The target is L-rhamnose mutarotase from Christensenella, an enzyme that interconverts the α and β forms of L-rhamnose. The site is a stretch of β-sheet with its neighboring loops, offering backbone for strand pairing and a hydrophobic, tyrosine-rich face bordered by charged residues.

Target sequence: MAKKRYMMVNELKPEHVEDYKRLHKTCMETKFNGQPQAMWDSGATETLVYIYKNFSIVYIETELELDEVFERLGKTHSNEIWQEEANPWFAVPTTFDGAQEAQYLEKIFDSTQMMNGEFNEF

Starting minibinder sequence: QGPIVLNSSLPALEGMTAEELKEKAEEVTQAAIKIAKQELGFDLEFDVDIEVVEDENGNLVAHMHVVEQ

Folding the sequences together gives this model.
Amino acid sequence: MAKKRYMMVNELKPEHVEDYKRLHKTCMETKFNGQPQAMWDSGATETLVYIYKNFSIVYIETELELDEVFERLGKTHSNEIWQEEANPWFAVPTTFDGAQEAQYLEKIFDSTQMMNGEFNEF
Amino acid sequence: QGPIVLNSSLPALEGMTAEELKEKAEEVTQAAIKIAKQELGFDLEFDVDIEVVEDENGNLVAHMHVVEQ
């Protein structure tokens, strides 16, 4: 079966960008440590998350339809606590402060590296 | 491997014009394209389609559809 490659963009509340980054970067050291495995078990064979300003940009590889991956993920205990923590951080129309800029593309999550103990430099 | 596909929506912030929302969506889309090129190959090319529409409540939403050529 051919792998499909998806990207998604989600807007965060500007004041919660650091909370979102911290959850992702440190998850293997907290009660959220099941999330890379939950992504794998759901059929996402690669999951990468980048931050651009207050936007989360997600890349997923899977052999499944993306809706099926998220349906499977939503049934896991790991994702239940993950979403409970992170859901308040997403914008439902928020105000920008006239931000400027930054063209930085910071990878804050890599499921394969985390499962291999390689993405934990925090 | 199949082509990279992005389908996402961005709602407008309060008071944002359609032009401002489209510029925001274009900026974020270029960031996503940069990630794809950085991770998968600098010579990748993409078809980009960004439409700003009104939802049922009159709120503006940008729909971003990006597909690797």

All structures and binding effects described here were predicted by computation, and none was measured in an experiment.

In the 69-residue starting design, the binder's first strand ran along target R5 to V9. Its first helix lay across the sheet, meeting target Y50, Y52, F55 and I57 and forming salt bridges with target E11 and K53. Each round made substitutions in the working design, the best binder predicted up to that point.

## Round 1: V5→I + M16→E

With the starting design as the baseline, V5→I + M16→E raised predicted affinity for the target. Binder position 5, in the first strand, kept its backbone hydrogen bond with target M7 but lost that with R5, while binder L6 reached target M8. Loop position 16 had no lasting contact before or after. Isoleucine suits strands and glutamate suits exposed loops, but neither substitution could be credited alone. Both entered the working design.

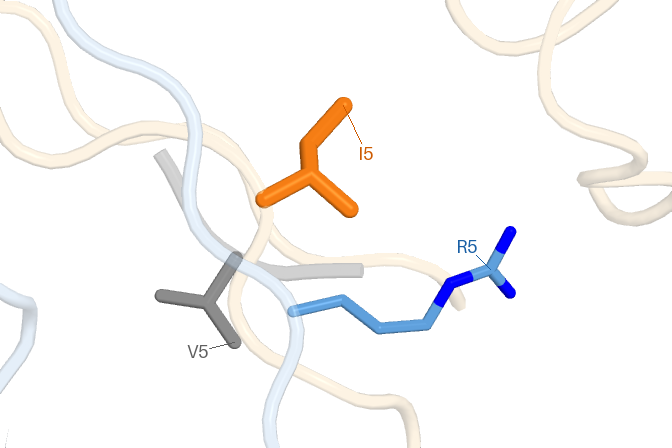
V5→I near target R5, with the old binder overlaid on the new pose, the old side chain gray, the new one orange and the target blue. Throughout, dashed lines are the polar contacts of just the one model drawn; the discussion ignores those that don't recur across predictions.

## Round 2: L10→R

The predicted effect of L10→R on binding was strongly negative. The leucine, in the binder's first strand, had rested against target F55, and with arginine the binder could not be placed reliably. A charged group was probably a poor replacement beside that aromatic ring. L10 stayed.

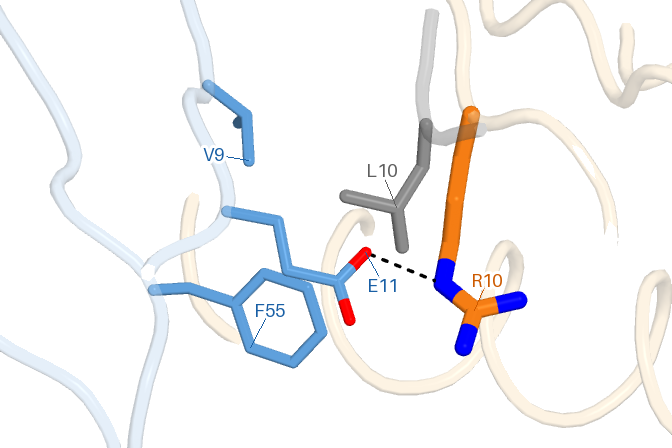
L10→R with target V9, E11 and F55.

## Round 3: F42→E + V67→T

In the model, F42→E + V67→T left binding about as it was. Binder loop residue F42 had leaned on target R5, whereas glutamate found no stable partner. Position 67, in the third strand, made no regular contact in either form. Contacts regained near the binder's N-terminus may have offset the loss. The pair was not adopted.

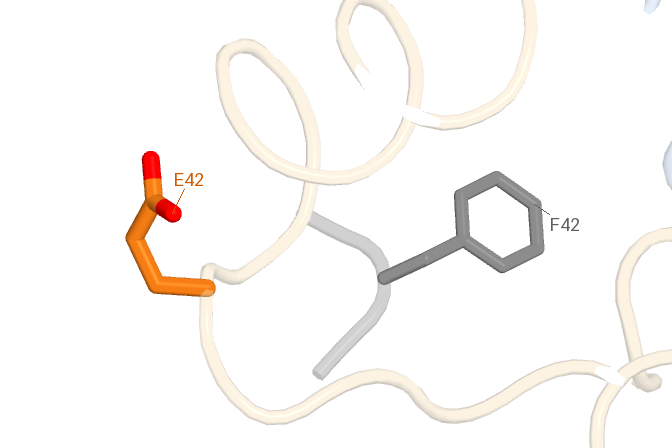
F42→E, with the old binder overlaid on the new pose and no target residue near enough to draw.

## Round 4: L6→M + E27→I

With L6→M + E27→I, the binder ranked below the working design in predicted binding. Methionine in the first strand still met target M7 but no longer M8. In the helix, isoleucine remained against target Y52 but could supply neither glutamate's hydrogen bond to it nor the salt bridge with target K53. Those polar losses were a plausible cause, though not isolated, and both substitutions were dropped.

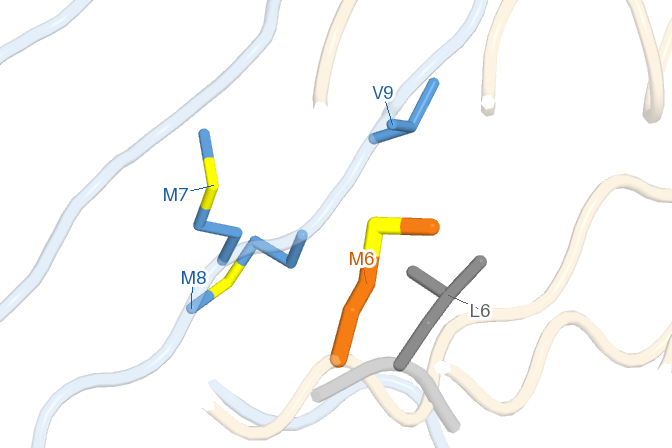
L6→M with target M7, M8 and V9.

## Round 5: L13→K

Versus the working design, the L13→K variant was predicted to be the weaker binder. Lysine in this binder loop preserved leucine's contact with target E11, added a salt bridge to it and reached target A91. These gains did not explain the result, although stripping water from charges can cost more than pairing them returns. L13 was retained.

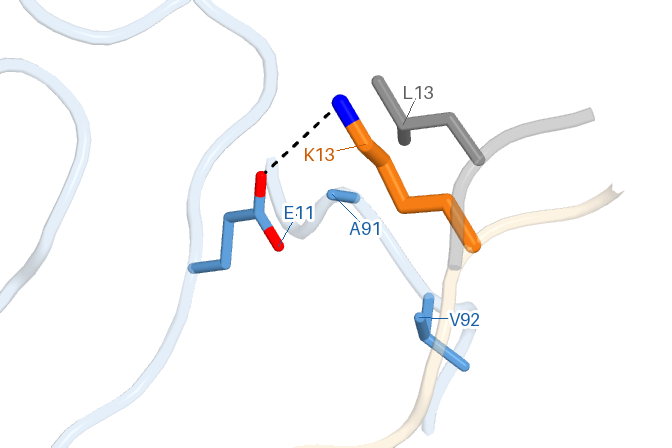
L13→K with target E11, A91 and V92.

## Round 6: L13→M + A32→G

After L13→M + A32→G, the complex was expected to form far less readily. Methionine kept the contact with target E11 and added A91. Binder A32 had sat against target I57, whereas glycine only grazed I57 and M7. Glycine may have left a gap and destabilized the helix, but its share of the loss was unknown. The pair was discarded.

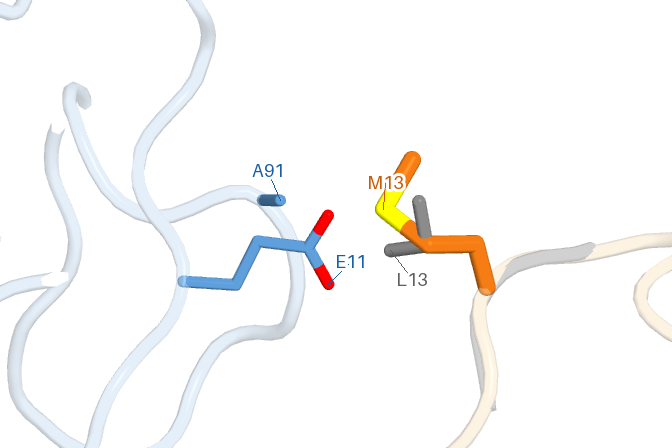
L13→M with target E11 and A91, the old binder overlaid on the new pose.

## Round 7: S8→G

Relative to the working design, S8→G lowered predicted affinity. The binder's serine had hydrogen-bonded to the backbone of target V9, while glycine merely brushed target Q103. Losing the hydroxyl and making the first strand more flexible probably loosened the pairing, and S8 was kept.

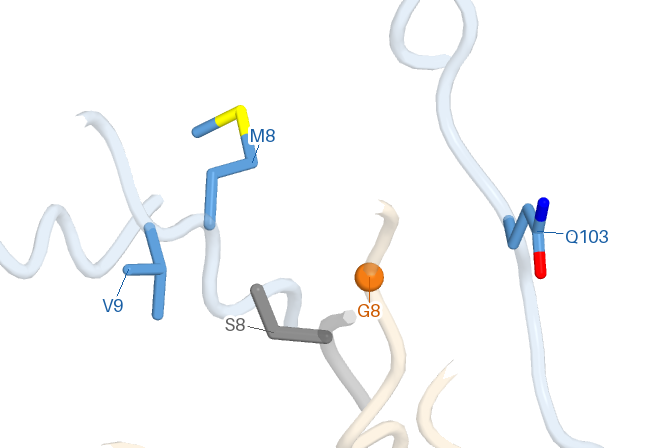
S8→G with target M8, V9 and Q103.

## Round 8: L13→V + F42→W

The computed effect of L13→V + F42→W on binding was negative. Where leucine had pressed on target E11, the shorter valine hardly reached E11, A91 or V92. Tryptophan lay against target R5 as phenylalanine had, gaining no partner for its extra bulk. Either loop substitution could have been responsible, and neither was kept.

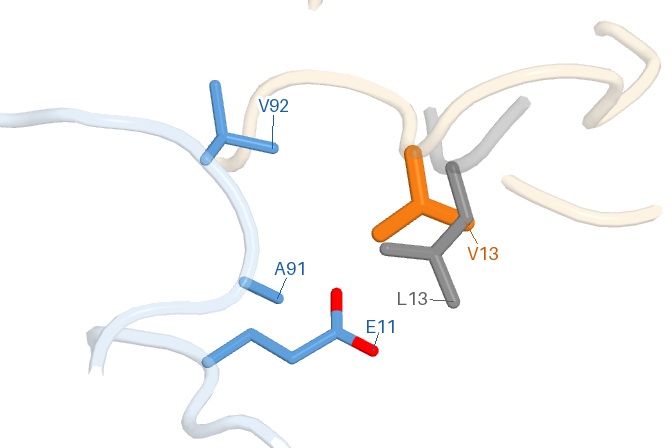
L13→V with target E11, A91 and V92.

## Round 9: L40→G

What L40→G did to modelled binding was strengthen it. At the end of the binder's first helix, leucine had touched target Y59 and made a backbone hydrogen bond to target R5, which glycine only skimmed. However, binder Q1 now met target R5, and binder G2 regained hydrogen bonds with target K3 and R5. Glycine often suits helix ends and may have let the N-terminus settle against the target. It joined the working design.

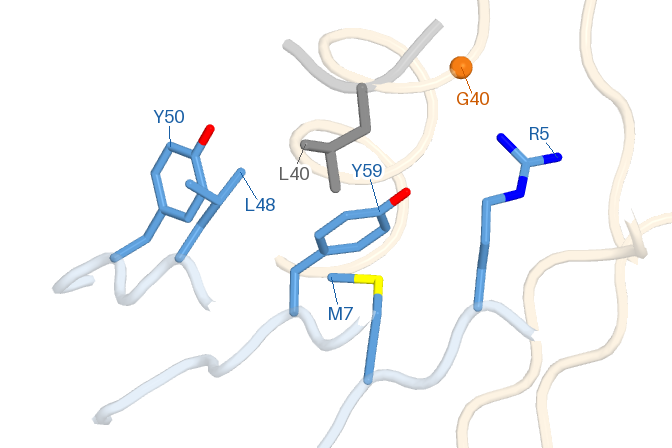
L40→G with target R5, M7, L48, Y50 and Y59.

## Round 10: L10→S

With L10→S, predicted binding ranked below that of the working design. Serine gave up leucine's contact with target F55 and made only glancing contact with target E11. Together with the arginine result, this suggested that binder position 10 needed a hydrophobic side chain. Leucine remained.

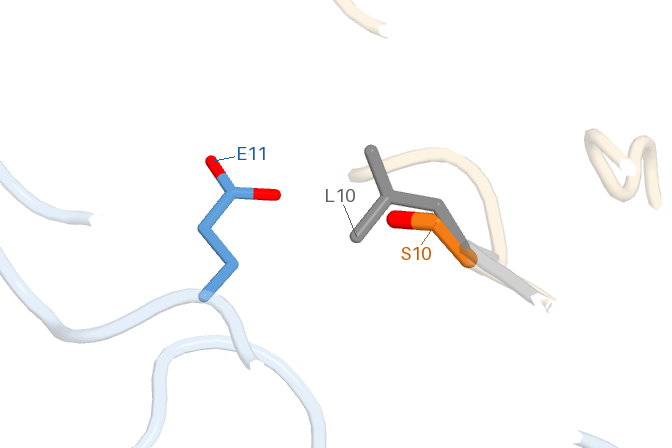
L10→S with target E11, the old binder overlaid on the new pose.

## Round 11: E39→I + L44→A

Against the working design, the E39→I + L44→A variant was computed to be the stronger binder. Helix position 39 lost its hydrogen bond to target Y50 but stayed against target L48 and Y59, hydrophobic neighbors that plausibly preferred isoleucine to a carboxylate. Loop position 44 had no persistent contact either way, though an indirect contribution remained possible. Both were carried forward.

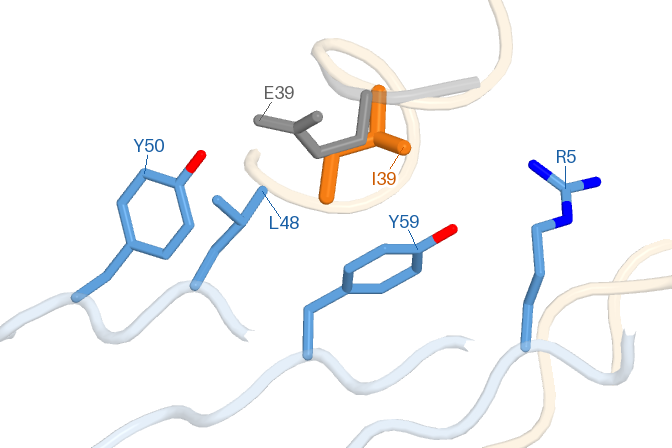
E39→I with target R5, L48, Y50 and Y59.

## Round 12: G2→D + P3→E

Once the binder carried G2→D + P3→E, the complex was predicted to form less readily. Aspartate kept the backbone hydrogen bond to target R5 but lost that with K3, and glutamate, like proline, scarcely met R5. Neither acid formed a salt bridge with these basic residues, and glycine's backbone freedom may have mattered more than charge. The pair was set aside.

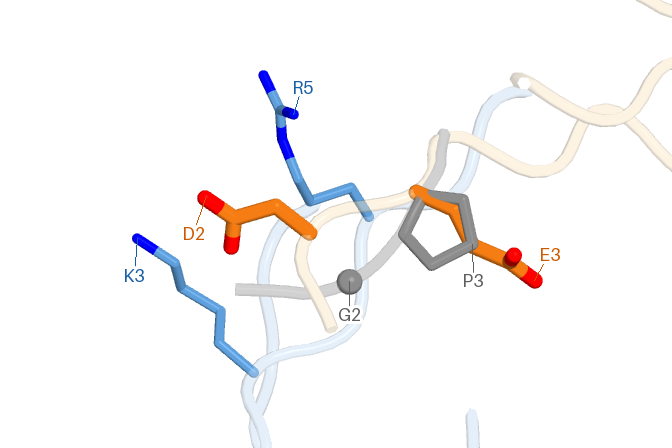
G2→D + P3→E with target K3 and R5, the old binder overlaid on the new pose.

## Round 13: P3→Q + S9→F

With the working design as the baseline, P3→Q + S9→F lowered computed affinity. Both original residues had been marginal at the interface. Glutamine now met target K4 and hydrogen-bonded to the backbone of R5, while phenylalanine reached target L105. The binder shifted, however, and its Q1 and G2 lost their hold on the target, which may have outweighed the gains. The working design was unchanged.

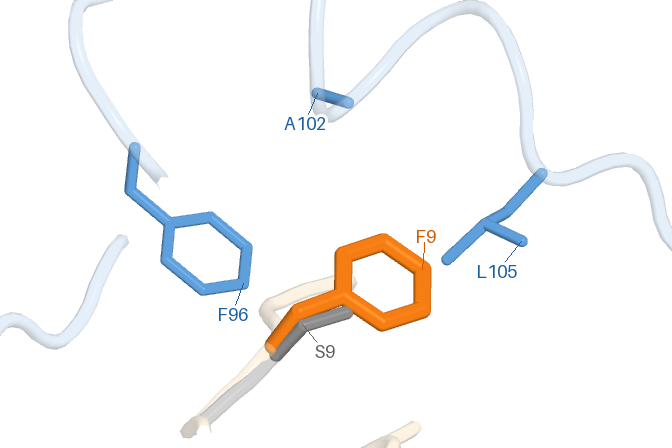
S9→F with target F96, A102 and L105, the old binder overlaid on the new pose.

## Round 14: L6→Y + L13→Y

The modelled effect of L6→Y + L13→Y on binding was strongly negative. Binder Y6 extended its contacts from target M7 to M8 and V9. Binder Y13 added a hydrogen bond to target E11, while binder K24 stopped packing against that glutamate. The mostly richer contacts did not account for so large a decline. Both leucines stayed.

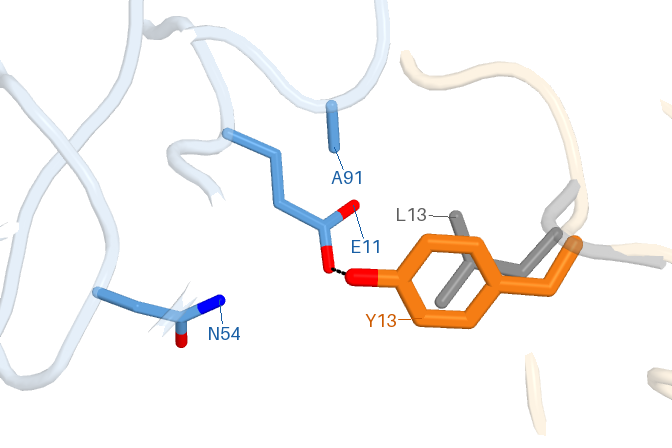
L13→Y with target E11, N54 and A91, the old binder overlaid on the new pose.

## Round 15: I4→R + A36→S

What I4→R + A36→S did to predicted binding was weaken it greatly. Binder I4 had nestled among target R5, M7 and Y59. Arginine kept only R5, placing like charges together. In the helix, serine pressed closer to the nonpolar target M7 than alanine had. Repulsion and lost hydrophobic packing were likely causes, although serine could also have contributed. Neither was adopted.

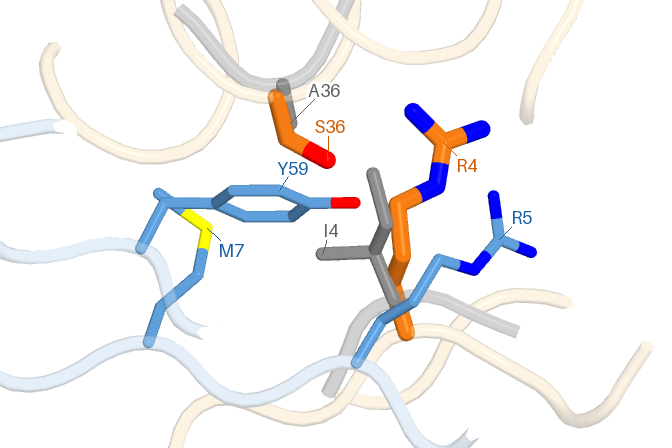
I4→R + A36→S with target R5, M7 and Y59.

## Round 16: A32→L

With A32→L, the binder ranked below the working design in modelled affinity. Leucine kept alanine's contact with target I57 and added M7, but binder V28, a helical turn away, lost touch with I57. The larger side chain probably kept the helix from seating closely, and A32 was retained.

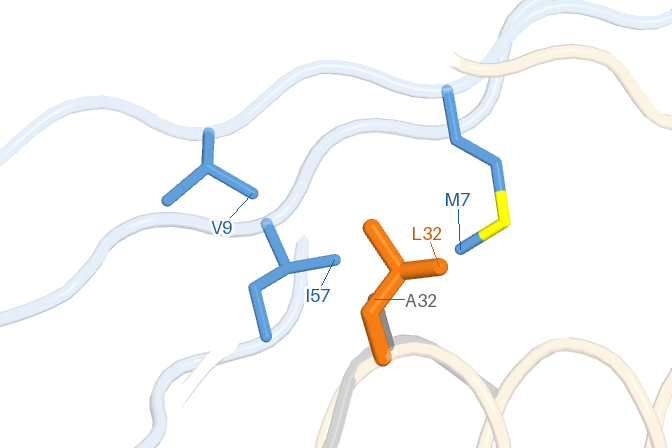
A32→L with target M7, V9 and I57.

## The final design and what the target favors

The best design carried V5→I + M16→E + E39→I + L40→G + L44→A. It was predicted to bind far better than the starting design, with a confidently modelled interface.

Final sequence: QGPIILNSSLPALEGETAEELKEKAEEVTQAAIKIAKQIGGFDAEFDVDIEVVEDENGNLVAHMHVVEQ

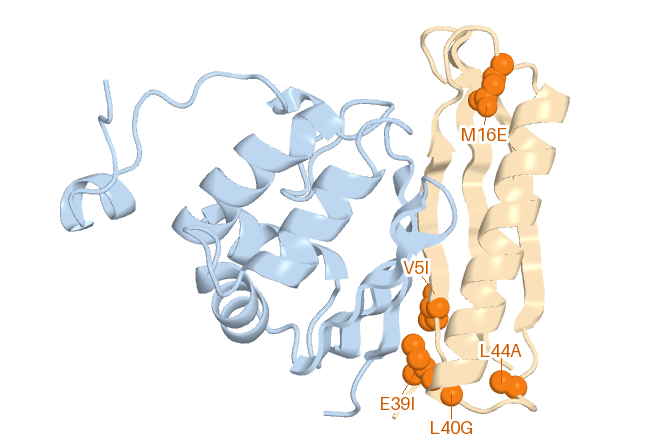
The final complex, with the target pale blue, the binder pale orange and side chains that differ from the start as orange spheres.

The predictions favored a binder that paired with the target's backbone and covered the adjoining sheet. Binder G2 and I5 supplied backbone hydrogen bonds along target K3, R5 and M7, and the hydroxyl of binder S8 continued the pairing to target V9. Aliphatic side chains suited binder positions 4, 6, 10 and 13.

On the binder's helix, hydrophobic V28, I35 and I39 covered the sheet, with small alanines at 31 and 32 and glycine favored over leucine at 40. Charges belonged at the border, where binder K24, E27 and E68 paired with target E11, K53 and R5, respectively. Several of these positions were never varied, or were varied only in pairs, so their preferences were less certain.

The predictions argued against polar residues at binder position 10, glycine at 8, lysine at 13 and extra bulk at 32. Paired substitutions also cautioned against a positive charge beside target R5, glycine at binder position 32, tyrosines at 6 and 13, and replacing binder G2 or E27. Additional contacts alone were an unreliable guide to stronger predicted binding.